The target is the probable glycine cleavage system H protein.

Target sequence: MSFDVPDDLQYLESHEWIDPATGRVGISEFAQDELGDVVFVELPSVGDALDQHDELGVVESIKAVSDLYAPVSGEVTAVNDALTNEPELVNEAPFGDGWLVEIDFDSDDLEATLDSDDYRAQIA

Starting nanobody (VHH) sequence: EVQLVESGGGVVQPGGSLRLSCAASGFYFSVSAMSWVRQAPGKGPEWVSSIWSKNHSPLYADSVKGRFTISRDNSKNTLYLQMNSLRPEDTALYYCAKENLLLRRIDYSSQGTLVTVSS

Computed backbone of the complex, before any changes:
């Protein structure tokens, strides 16, 4: 069964996506399927500085506790507060209401990320 | 099928250098994160270093930071580990691995190449 991989996002090998237009970050449909039911997310605070490829937070599912990695360097400008009470949004709408953080970033950092075709190849 | 074949091991004196290579086939190497892992005699596996597919900001274990350099050549599907300033405690079987970063599991690994550091 194939997973949705929106063409307008950029991806990491660790399965985070970033929307280049908004700076929004989440995990892919493939990632939430691999994790199973998400029960908790630990996210940075607005104003925190992130370094590309460093840990930005943690996702906990019924199966595993996994580190989340930053797709780009920059300042966190928003955090999805809904996930405190509704972490299952990560499973239900990974590209929508299940988003994690927004980052104010330099577009040059996207050169170290995967486009949708490369990400599809990585998870194939 | 996935194949990972490493080379470059051997015997060196303390302070010496070695360069390990790992040739990959059977998967999309150029879009995969890769790692080096070592296992000293009688001990469990120890993660050494990881590199993203676009080799920006590689990661190192504290025990090797500043002495070892991970790199890759995506055009040759080859992963490298440059080991400088070698110490007796670096003696181990070294192998390369494709890791599942999300689940923190080794998906595939090579058989290993022995590095012995002794005076």
């Amino acid at each position: 069964m194939s997973f949705d991989v929106p063409d307008d996002l950029q991806y990491l090998e660790s399965h985070e996506w970033i929307d280049p237009a908004t700076g929004r970050v989440g995990i892919s449909e493939f990632a939430q399927d691999e994790l199973g039911d998400v029960v908790f997310v630990e996210l940075p605070s607005v104003g925190d500085a992130l370094d590309q490829h460093d840990e930005l937070g943690v996702v906990e599912s019924i199966k595993a506790v996994s580190d989340l990695y930053a797709p780009v360097s920059g300042e966190v400008t928003a955090v999805n507060d809904a996930l405190t009470n509704e972490p299952e949004l990560v499973n239900e709408a990974p590209f929508g209401d299940g988003w994690l953080v927004e980052i104010d970033f330099d577009s040059d950092d996207l050169e170290a990320t995967l486009d949708s075709d490369d990400y599809r190849a990585q998870i194939a | 099928e996935v194949q990972l074949v490493e080379s470059g091991g051997g015997v060196v004196q303390p302070g010496g250098s070695l360069r390990l290579s790992c040739a990959a086939s059977g998967f999309y190497f150029s879009v995969s994160a890769m790692s080096w892992v070592r296992q000293a005699p009688g001990k469990g596996p120890e993660w050494v270093s990881s590199i993203w597919s676009k080799n920006h900001s590689p990661l190192y274990a504290d025990s090797v930071k500043g002495r070892f350099t991970i790199s890759r050549d995506n055009s040759k599907n080859t992963l490298y580990l440059q080991m400088n300033s070698l110490r007796p405690e670096d003696t181990a079987l070294y192998y390369c691995a494709k890791e599942n970063l999300l689940l923190r599991r080794i998906d595939y690994s090579s058989q290993g190449t022995l590095v012995t550091v002794s005076s």

All structures here, and all verdicts on whether binding rises, falls or holds, are computed rather than measured.

## Step 1: A33P/S53A/S57Y

Q: With each chain numbered sequentially, binder A33 in CDR1 rests against target E13. In CDR2, S53 hydrogen-bonds to that glutamate and S57 touches target H53. What does A33P/S53A/S57Y do?

A: It is predicted to weaken binding greatly, so the starting nanobody remains the working design. No reliable bound structure emerges to show which mutation matters.

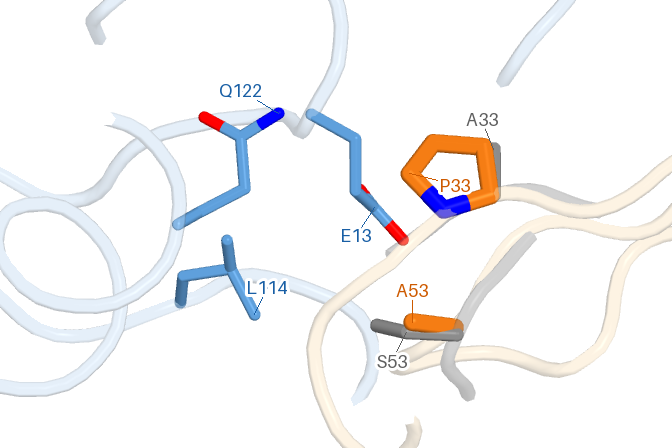
A33P/S53A overlaid on the earlier pose, with old side chains gray, new ones orange, and target E13, L114 and Q122 blue. Dashes in these pictures mark polar contacts in a single prediction; the text goes by what most predictions agree on, which may be fewer bonds.

## Step 2: S32N/K54M/L101T

Q: Binder S32 grazes target E13 and Q122, K54 lies against target A112, and L101 in CDR3 meets target S14. How does S32N/K54M/L101T fare?

A: The predicted effect is strongly negative, and the variant is dropped. Its placement is uncertain, though losing a positive charge and some hydrophobic surface may contribute.

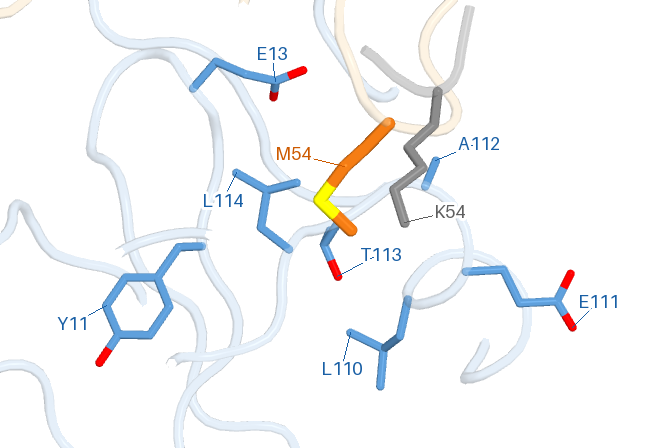
K54M overlaid on the earlier pose, near target E13, A112 and L114.

## Step 3: W52F/N100D/R104E

Q: Binder W52 nestles among target L12, E13, S14, H53 and Y69, hydrogen-bonding to the histidine. N100 skims target E34, and R104 forms a salt bridge with target D67. What follows from W52F/N100D/R104E?

A: This set is expected to reduce affinity sharply and is discarded. There is no dependable pose, but a smaller ring and new acids near acidic target residues are plausible liabilities.

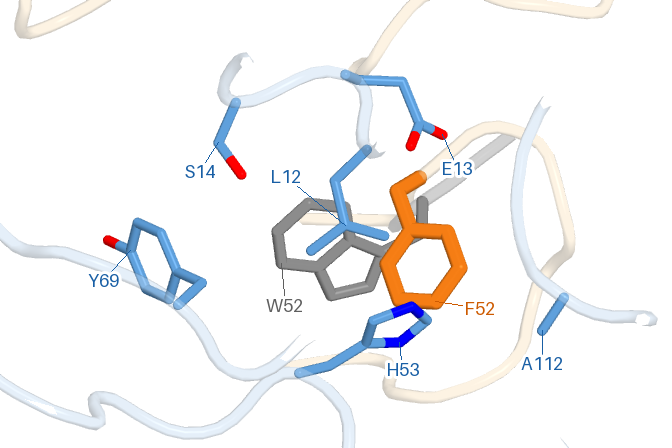
W52F overlaid on the earlier pose, among target L12, E13, S14, H53 and Y69.

## Step 4: S53A/H56S/R104K

Q: Binder S53 bonds to target E13 through backbone and side chain, H56 touches target H53 and A112, and R104 pairs with target D67. What happens with S53A/H56S/R104K?

A: Predicted binding is essentially unchanged, and the working design stays. Binder A53 keeps the backbone bond and K104 the salt bridge, while S56 makes no lasting contact. K54 gains packing with target L114 and a salt bridge to D118, perhaps offsetting the losses.

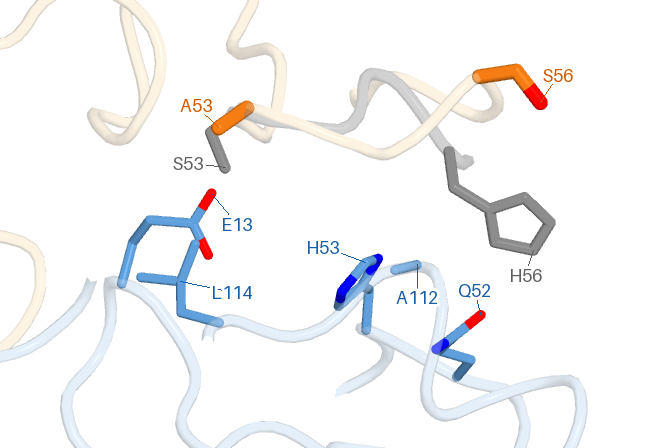
S53A/H56S beside target E13, H53 and A112.

## Step 5: S53G/H56G/R104K

Q: What if S53G/H56G/R104K removes the binder side chains facing target E13, H53 and A112, and again puts lysine opposite target D67?

A: Affinity is expected to stay about level, so nothing is carried forward. The backbone bond to target E13 and the D67 salt bridge survive. Binder A33 and G56 lose contact, but K54 engages target E13 and L114, and N55 reaches target A112. The deleted side chains appear dispensable here.

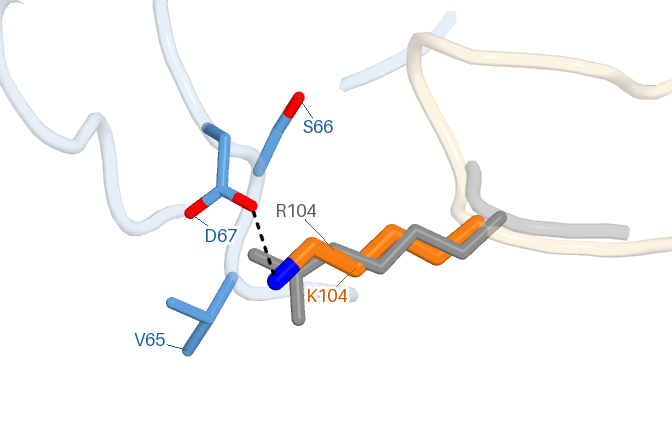
R104K beside target V65, S66 and D67.

## Step 6: A33P/S53A

Q: Binder A33 and S53 both contact target E13. How does A33P/S53A do without the S57Y of step 1?

A: By the model, it is less likely to bind than the working design, and it is set aside. No trustworthy pose explains why. Proline restricts the backbone and alanine lacks serine's hydroxyl, which together may not suit these loops as they stand.

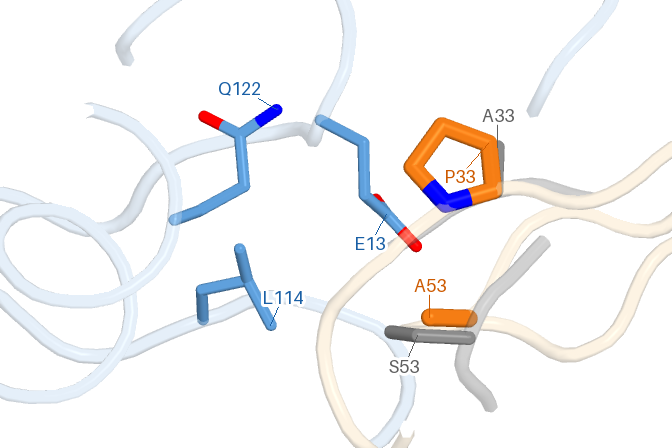
A33P/S53A overlaid on the earlier pose, near target E13, L114 and Q122.

## Step 7: Y28L/S32K/S53H

Q: Binder Y28 in CDR1 leans on target A121, S32 brushes target E13 and Q122, and S53 bonds to that same glutamate. What comes of Y28L/S32K/S53H?

A: It is predicted to diminish binding severely and is not kept. The complex cannot be modelled with confidence. Larger side chains at binder positions 32 and 53 may crowd target E13.

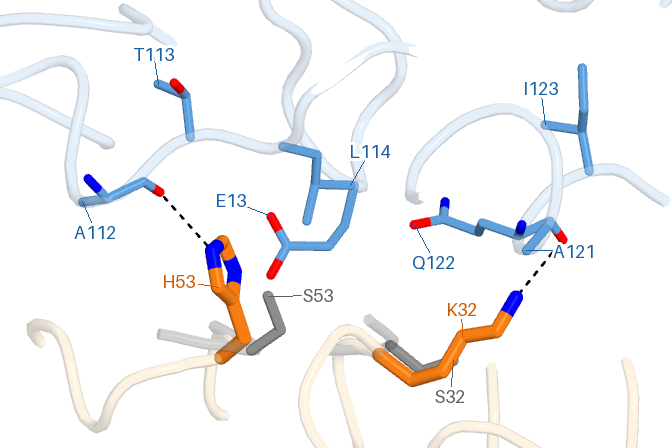
S32K/S53H near target E13, L114 and Q122.

## Step 8: Y28T/H56G

Q: Binder Y28 contacts target A121, while H56 lies against target H53 and A112. What is the effect of removing both rings with Y28T/H56G?

A: The pair is expected to enhance affinity and enters the working design. T28 only grazes target A121, and G56 has no stable partner. However, binder K54 gains target L114 and a salt bridge to D118, while N55 meets target A112. CDR2 may settle more comfortably, but similar contacts arise in steps 4 and 5, so they are an incomplete explanation.

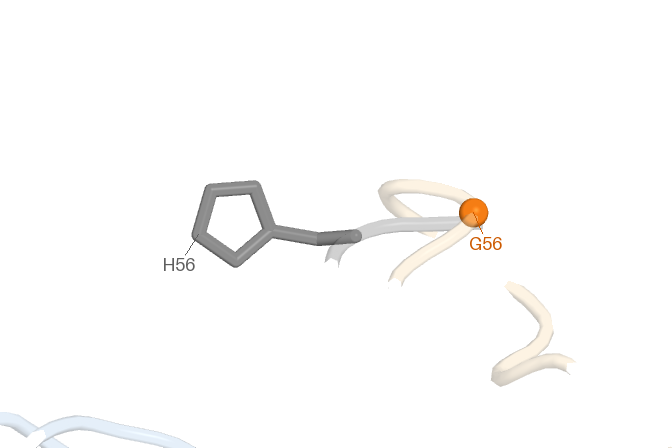
H56G, with the old binder overlaid on the new pose and no target residue near enough to draw.

## Step 9: A33P/S53A/N55S

Q: Binder A33 and S53 still contact target E13, and N55 now touches target A112. How does A33P/S53A/N55S fare?

A: The predicted effect is positive, and all three mutations are kept. P33 sits against target E13, both A53 and K54 make backbone hydrogen bonds to it, and T28 and V31 close onto target A121. Binder S55 touches only lightly, K54 loses its salt bridge, and S57 loosens from target H53. Given step 6, A33P/S53A seems to depend on context, whether N55S, Y28T/H56G or both.

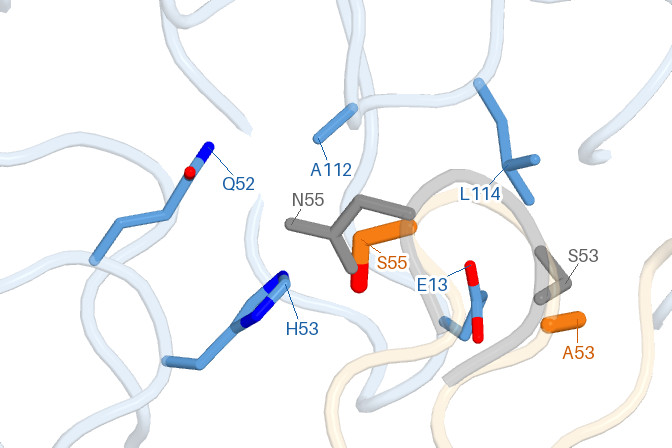
S53A/N55S near target E13, H53 and A112.

## Step 10: S57Y/N100D/R104N

Q: Binder S57 and N100 only brush target H53 and H15, respectively, while R104 pairs with target D67. What does S57Y/N100D/R104N bring?

A: It is predicted to strengthen binding and becomes the working design. Binder Y57 packs against target H53, S55 hydrogen-bonds to that histidine, and N104 trades the salt bridge for a bond to the target V65 backbone. D100 stays peripheral. Together the gains may outweigh V31 leaving target A121 and L103 leaving target L35.

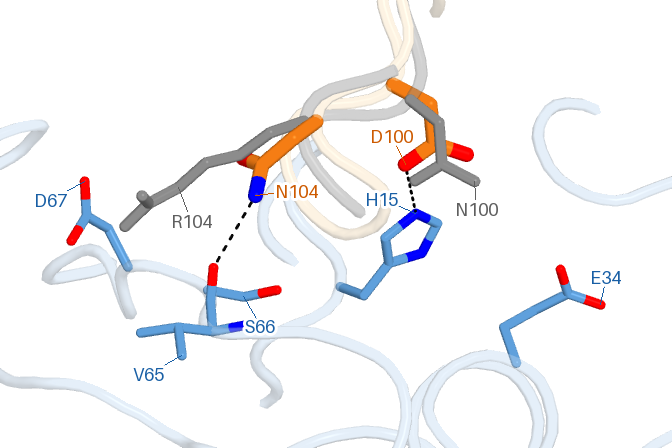
N100D/R104N with target H15, E34, V65 and D67.

## Step 11: V31A/A53T/Y57A

Q: Binder V31 fits against target L114, D118 and Q122, A53 against target E13, and Y57 against target H53. What results from V31A/A53T/Y57A?

A: The model finds binding far less likely, so the working design stands. No credible pose is available. The alanines probably give up packing, while branched threonine may fit poorly at position 53.

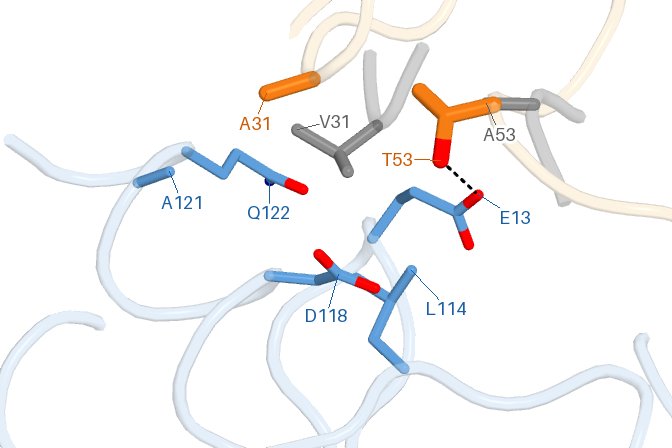
V31A/A53T near target E13, L114, D118 and Q122.

## Step 12: A53L/S55H

Q: Binder A53 holds target E13 through a backbone bond, and S55 hydrogen-bonds to target H53. What does enlarging both with A53L/S55H do?

A: Predicted affinity falls steeply, and the pair is rejected. L53 adds contact with target H53 and A112, while H55 switches to the target E111 backbone. Binder K54 leaves target A112 and regains D118, but binder D100 approaches target E34. Repulsion between these acids, or crowding in CDR2, may outweigh the added contacts.

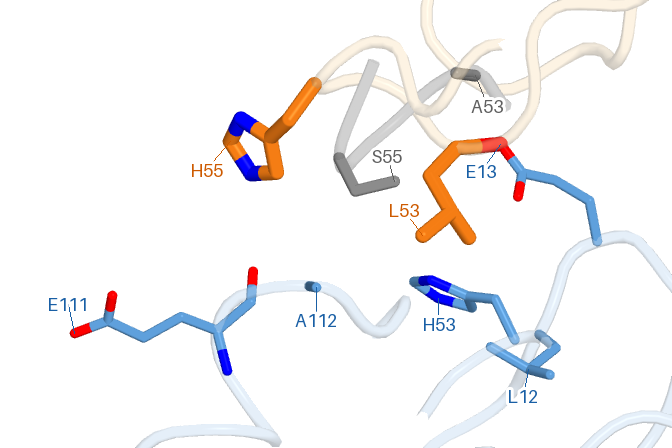
A53L/S55H among target E13, H53, E111 and A112.

## Step 13: W52Y/L102H

Q: Binder W52 spans target L12, E13, S14, H53 and Y69. L102 sits among target H15, A31 and L35, with a backbone bond to S66. How does W52Y/L102H turn out?

A: It is predicted to weaken binding greatly and is dropped. The binder shifts: Y52 retains only target E13 and H53, H102 bonds to target Y69 instead of leucine's partners, and N104 loses target V65. Both original side chains probably provide hydrophobic anchoring that the more polar replacements cannot match.

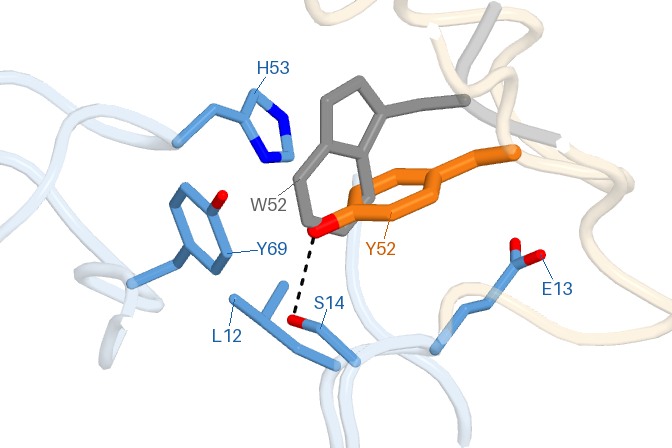
W52Y with target L12, E13, S14, H53 and Y69.

## Step 14: T28S/V31I/W52M

Q: Binder T28 touches target A121, V31 meets target L114, D118 and Q122, and W52 covers the patch around target S14. What about T28S/V31I/W52M?

A: The predicted effect is heavily negative, leaving the working design as it is. Without a reliable pose the cause is unclear, although flexible methionine may be a poor substitute for tryptophan's broad ring.

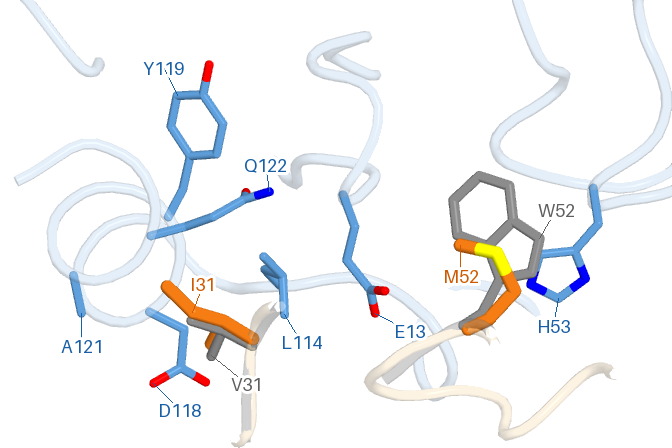
V31I/W52M overlaid on the earlier pose, near target E13, H53, L114 and Q122.

## Step 15: V31A/A53S

Q: Binder V31 contacts target L114, D118 and Q122, and A53 adjoins target E13. What happens when V31A/A53S trims the valine and restores the original serine?

A: The pair is expected to reduce affinity substantially and is not adopted. S53 recovers its side-chain bond to target E13, but binder A31 reaches only target Q122. Since earlier working designs tolerate serine, lost valine packing is a plausible cause, though it is not tested alone.

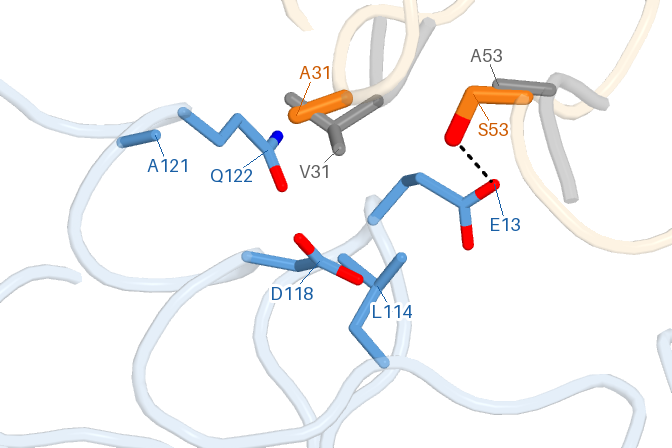
V31A/A53S beside target E13, L114, D118 and Q122.

## Step 16: T28Y/Y57N/N104K

Q: Binder T28 rests on target A121, Y57 on target H53, and N104 bonds to the target V65 backbone. Where does T28Y/Y57N/N104K lead?

A: It is predicted to diminish binding, so the working design stays. Y28 keeps target A121, N57 touches and hydrogen-bonds to target H53, K104 forms a salt bridge with target D67, and L103 regains target L35. These reasonable contacts do not explain the decline.

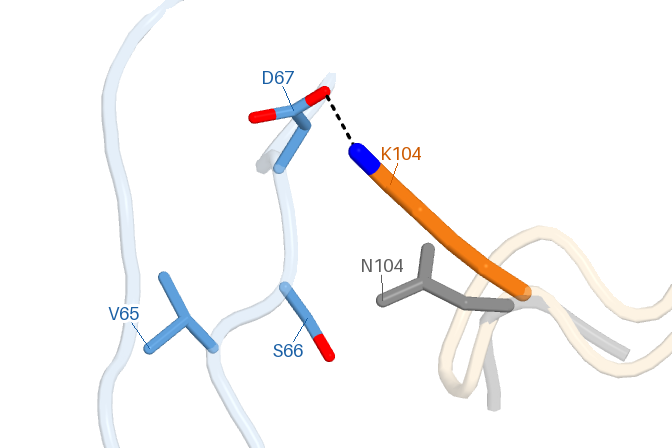
N104K next to target V65, S66 and D67.

## Step 17: T28L/S55M/Y57K

Q: Binder T28 meets target A121, while S55 and Y57 both engage target H53. How does T28L/S55M/Y57K compare?

A: This variant is much less likely to bind, by the model, and is discarded. L28 hardly reaches target A121, M55 moves to target E111 and A112, and K57 finds no steady partner. Releasing target H53 may account for much of the loss.

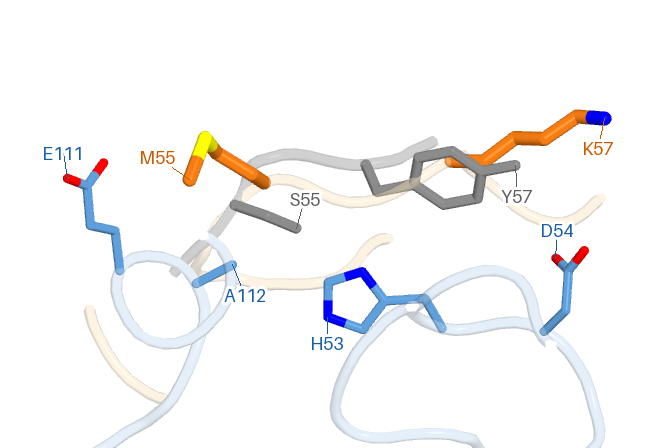
S55M/Y57K near target H53, D54, E111 and A112.

## Step 18: V31T/L101Y/L102Q

Q: Binder V31 lies against target L114, D118 and Q122, L101 against target S14, and L102 against target H15, A31 and L35. What does V31T/L101Y/L102Q do?

A: It is expected to reduce affinity drastically and is not retained. No convincing pose forms, possibly because three hydrophobic contact residues become more polar at once.

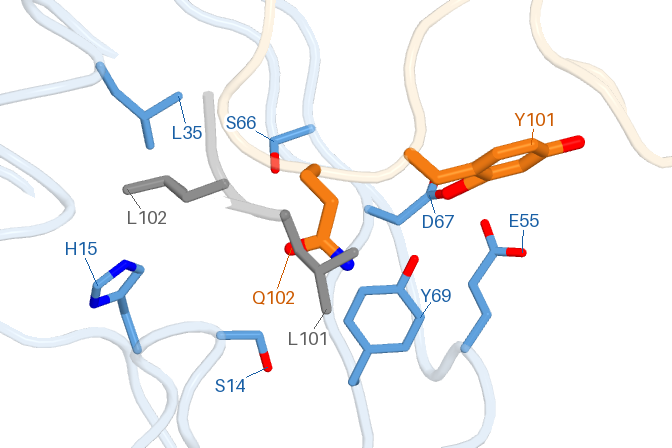
L101Y/L102Q with target S14, H15, L35 and S66.

## What the predictions favor

The best design comes from step 10 and carries Y28T/A33P/S53A/N55S/H56G/S57Y/N100D/R104N. Together these mutations are predicted to boost binding greatly over the start, with a confidently modelled interface.

Final sequence: EVQLVESGGGVVQPGGSLRLSCAASGFTFSVSPMSWVRQAPGKGPEWVSSIWAKSGYPLYADSVKGRFTISRDNSKNTLYLQMNSLRPEDTALYYCAKEDLLLNRIDYSSQGTLVTVSS

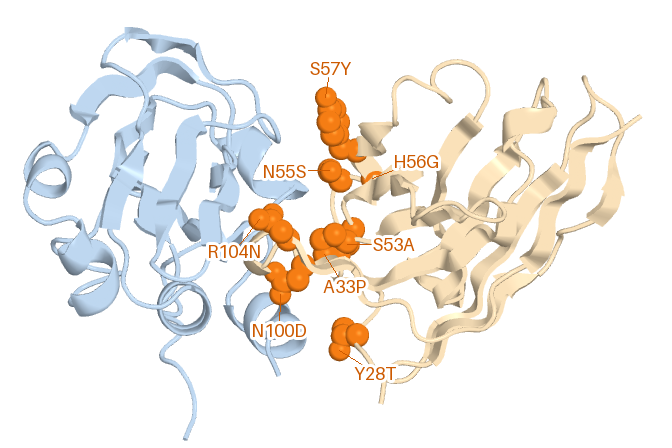
The final complex, with the target pale blue, the binder pale orange, and side chains that differ from the start as orange spheres.

The predictions favor a hydrophobic anchor in each binder loop: V31 against target L114, D118 and Q122; W52 across target L12, E13, S14, H53 and Y69; and L102 among target H15, A31 and L35, with neighboring L101 on target S14. Every variant altering these fares far worse, although each carries other mutations too.

Around target E13, the model prefers compact binder residues, P33 and A53, with backbone hydrogen bonds from positions 53 and 54. Target H53 is well served by a small polar residue at binder position 55 and an aromatic ring at 57. Binder position 28 needs no ring, 56 needs no side chain, and 104 can be a neutral hydrogen-bond donor.

The predictions argue against shrinking the anchors or making them polar, and against bulk at binder positions 53 and 55. They also favor judging mutations in combination: an extra salt bridge or hydrogen bond need not raise predicted affinity, and a pair that loses in one setting can belong to an improvement in another.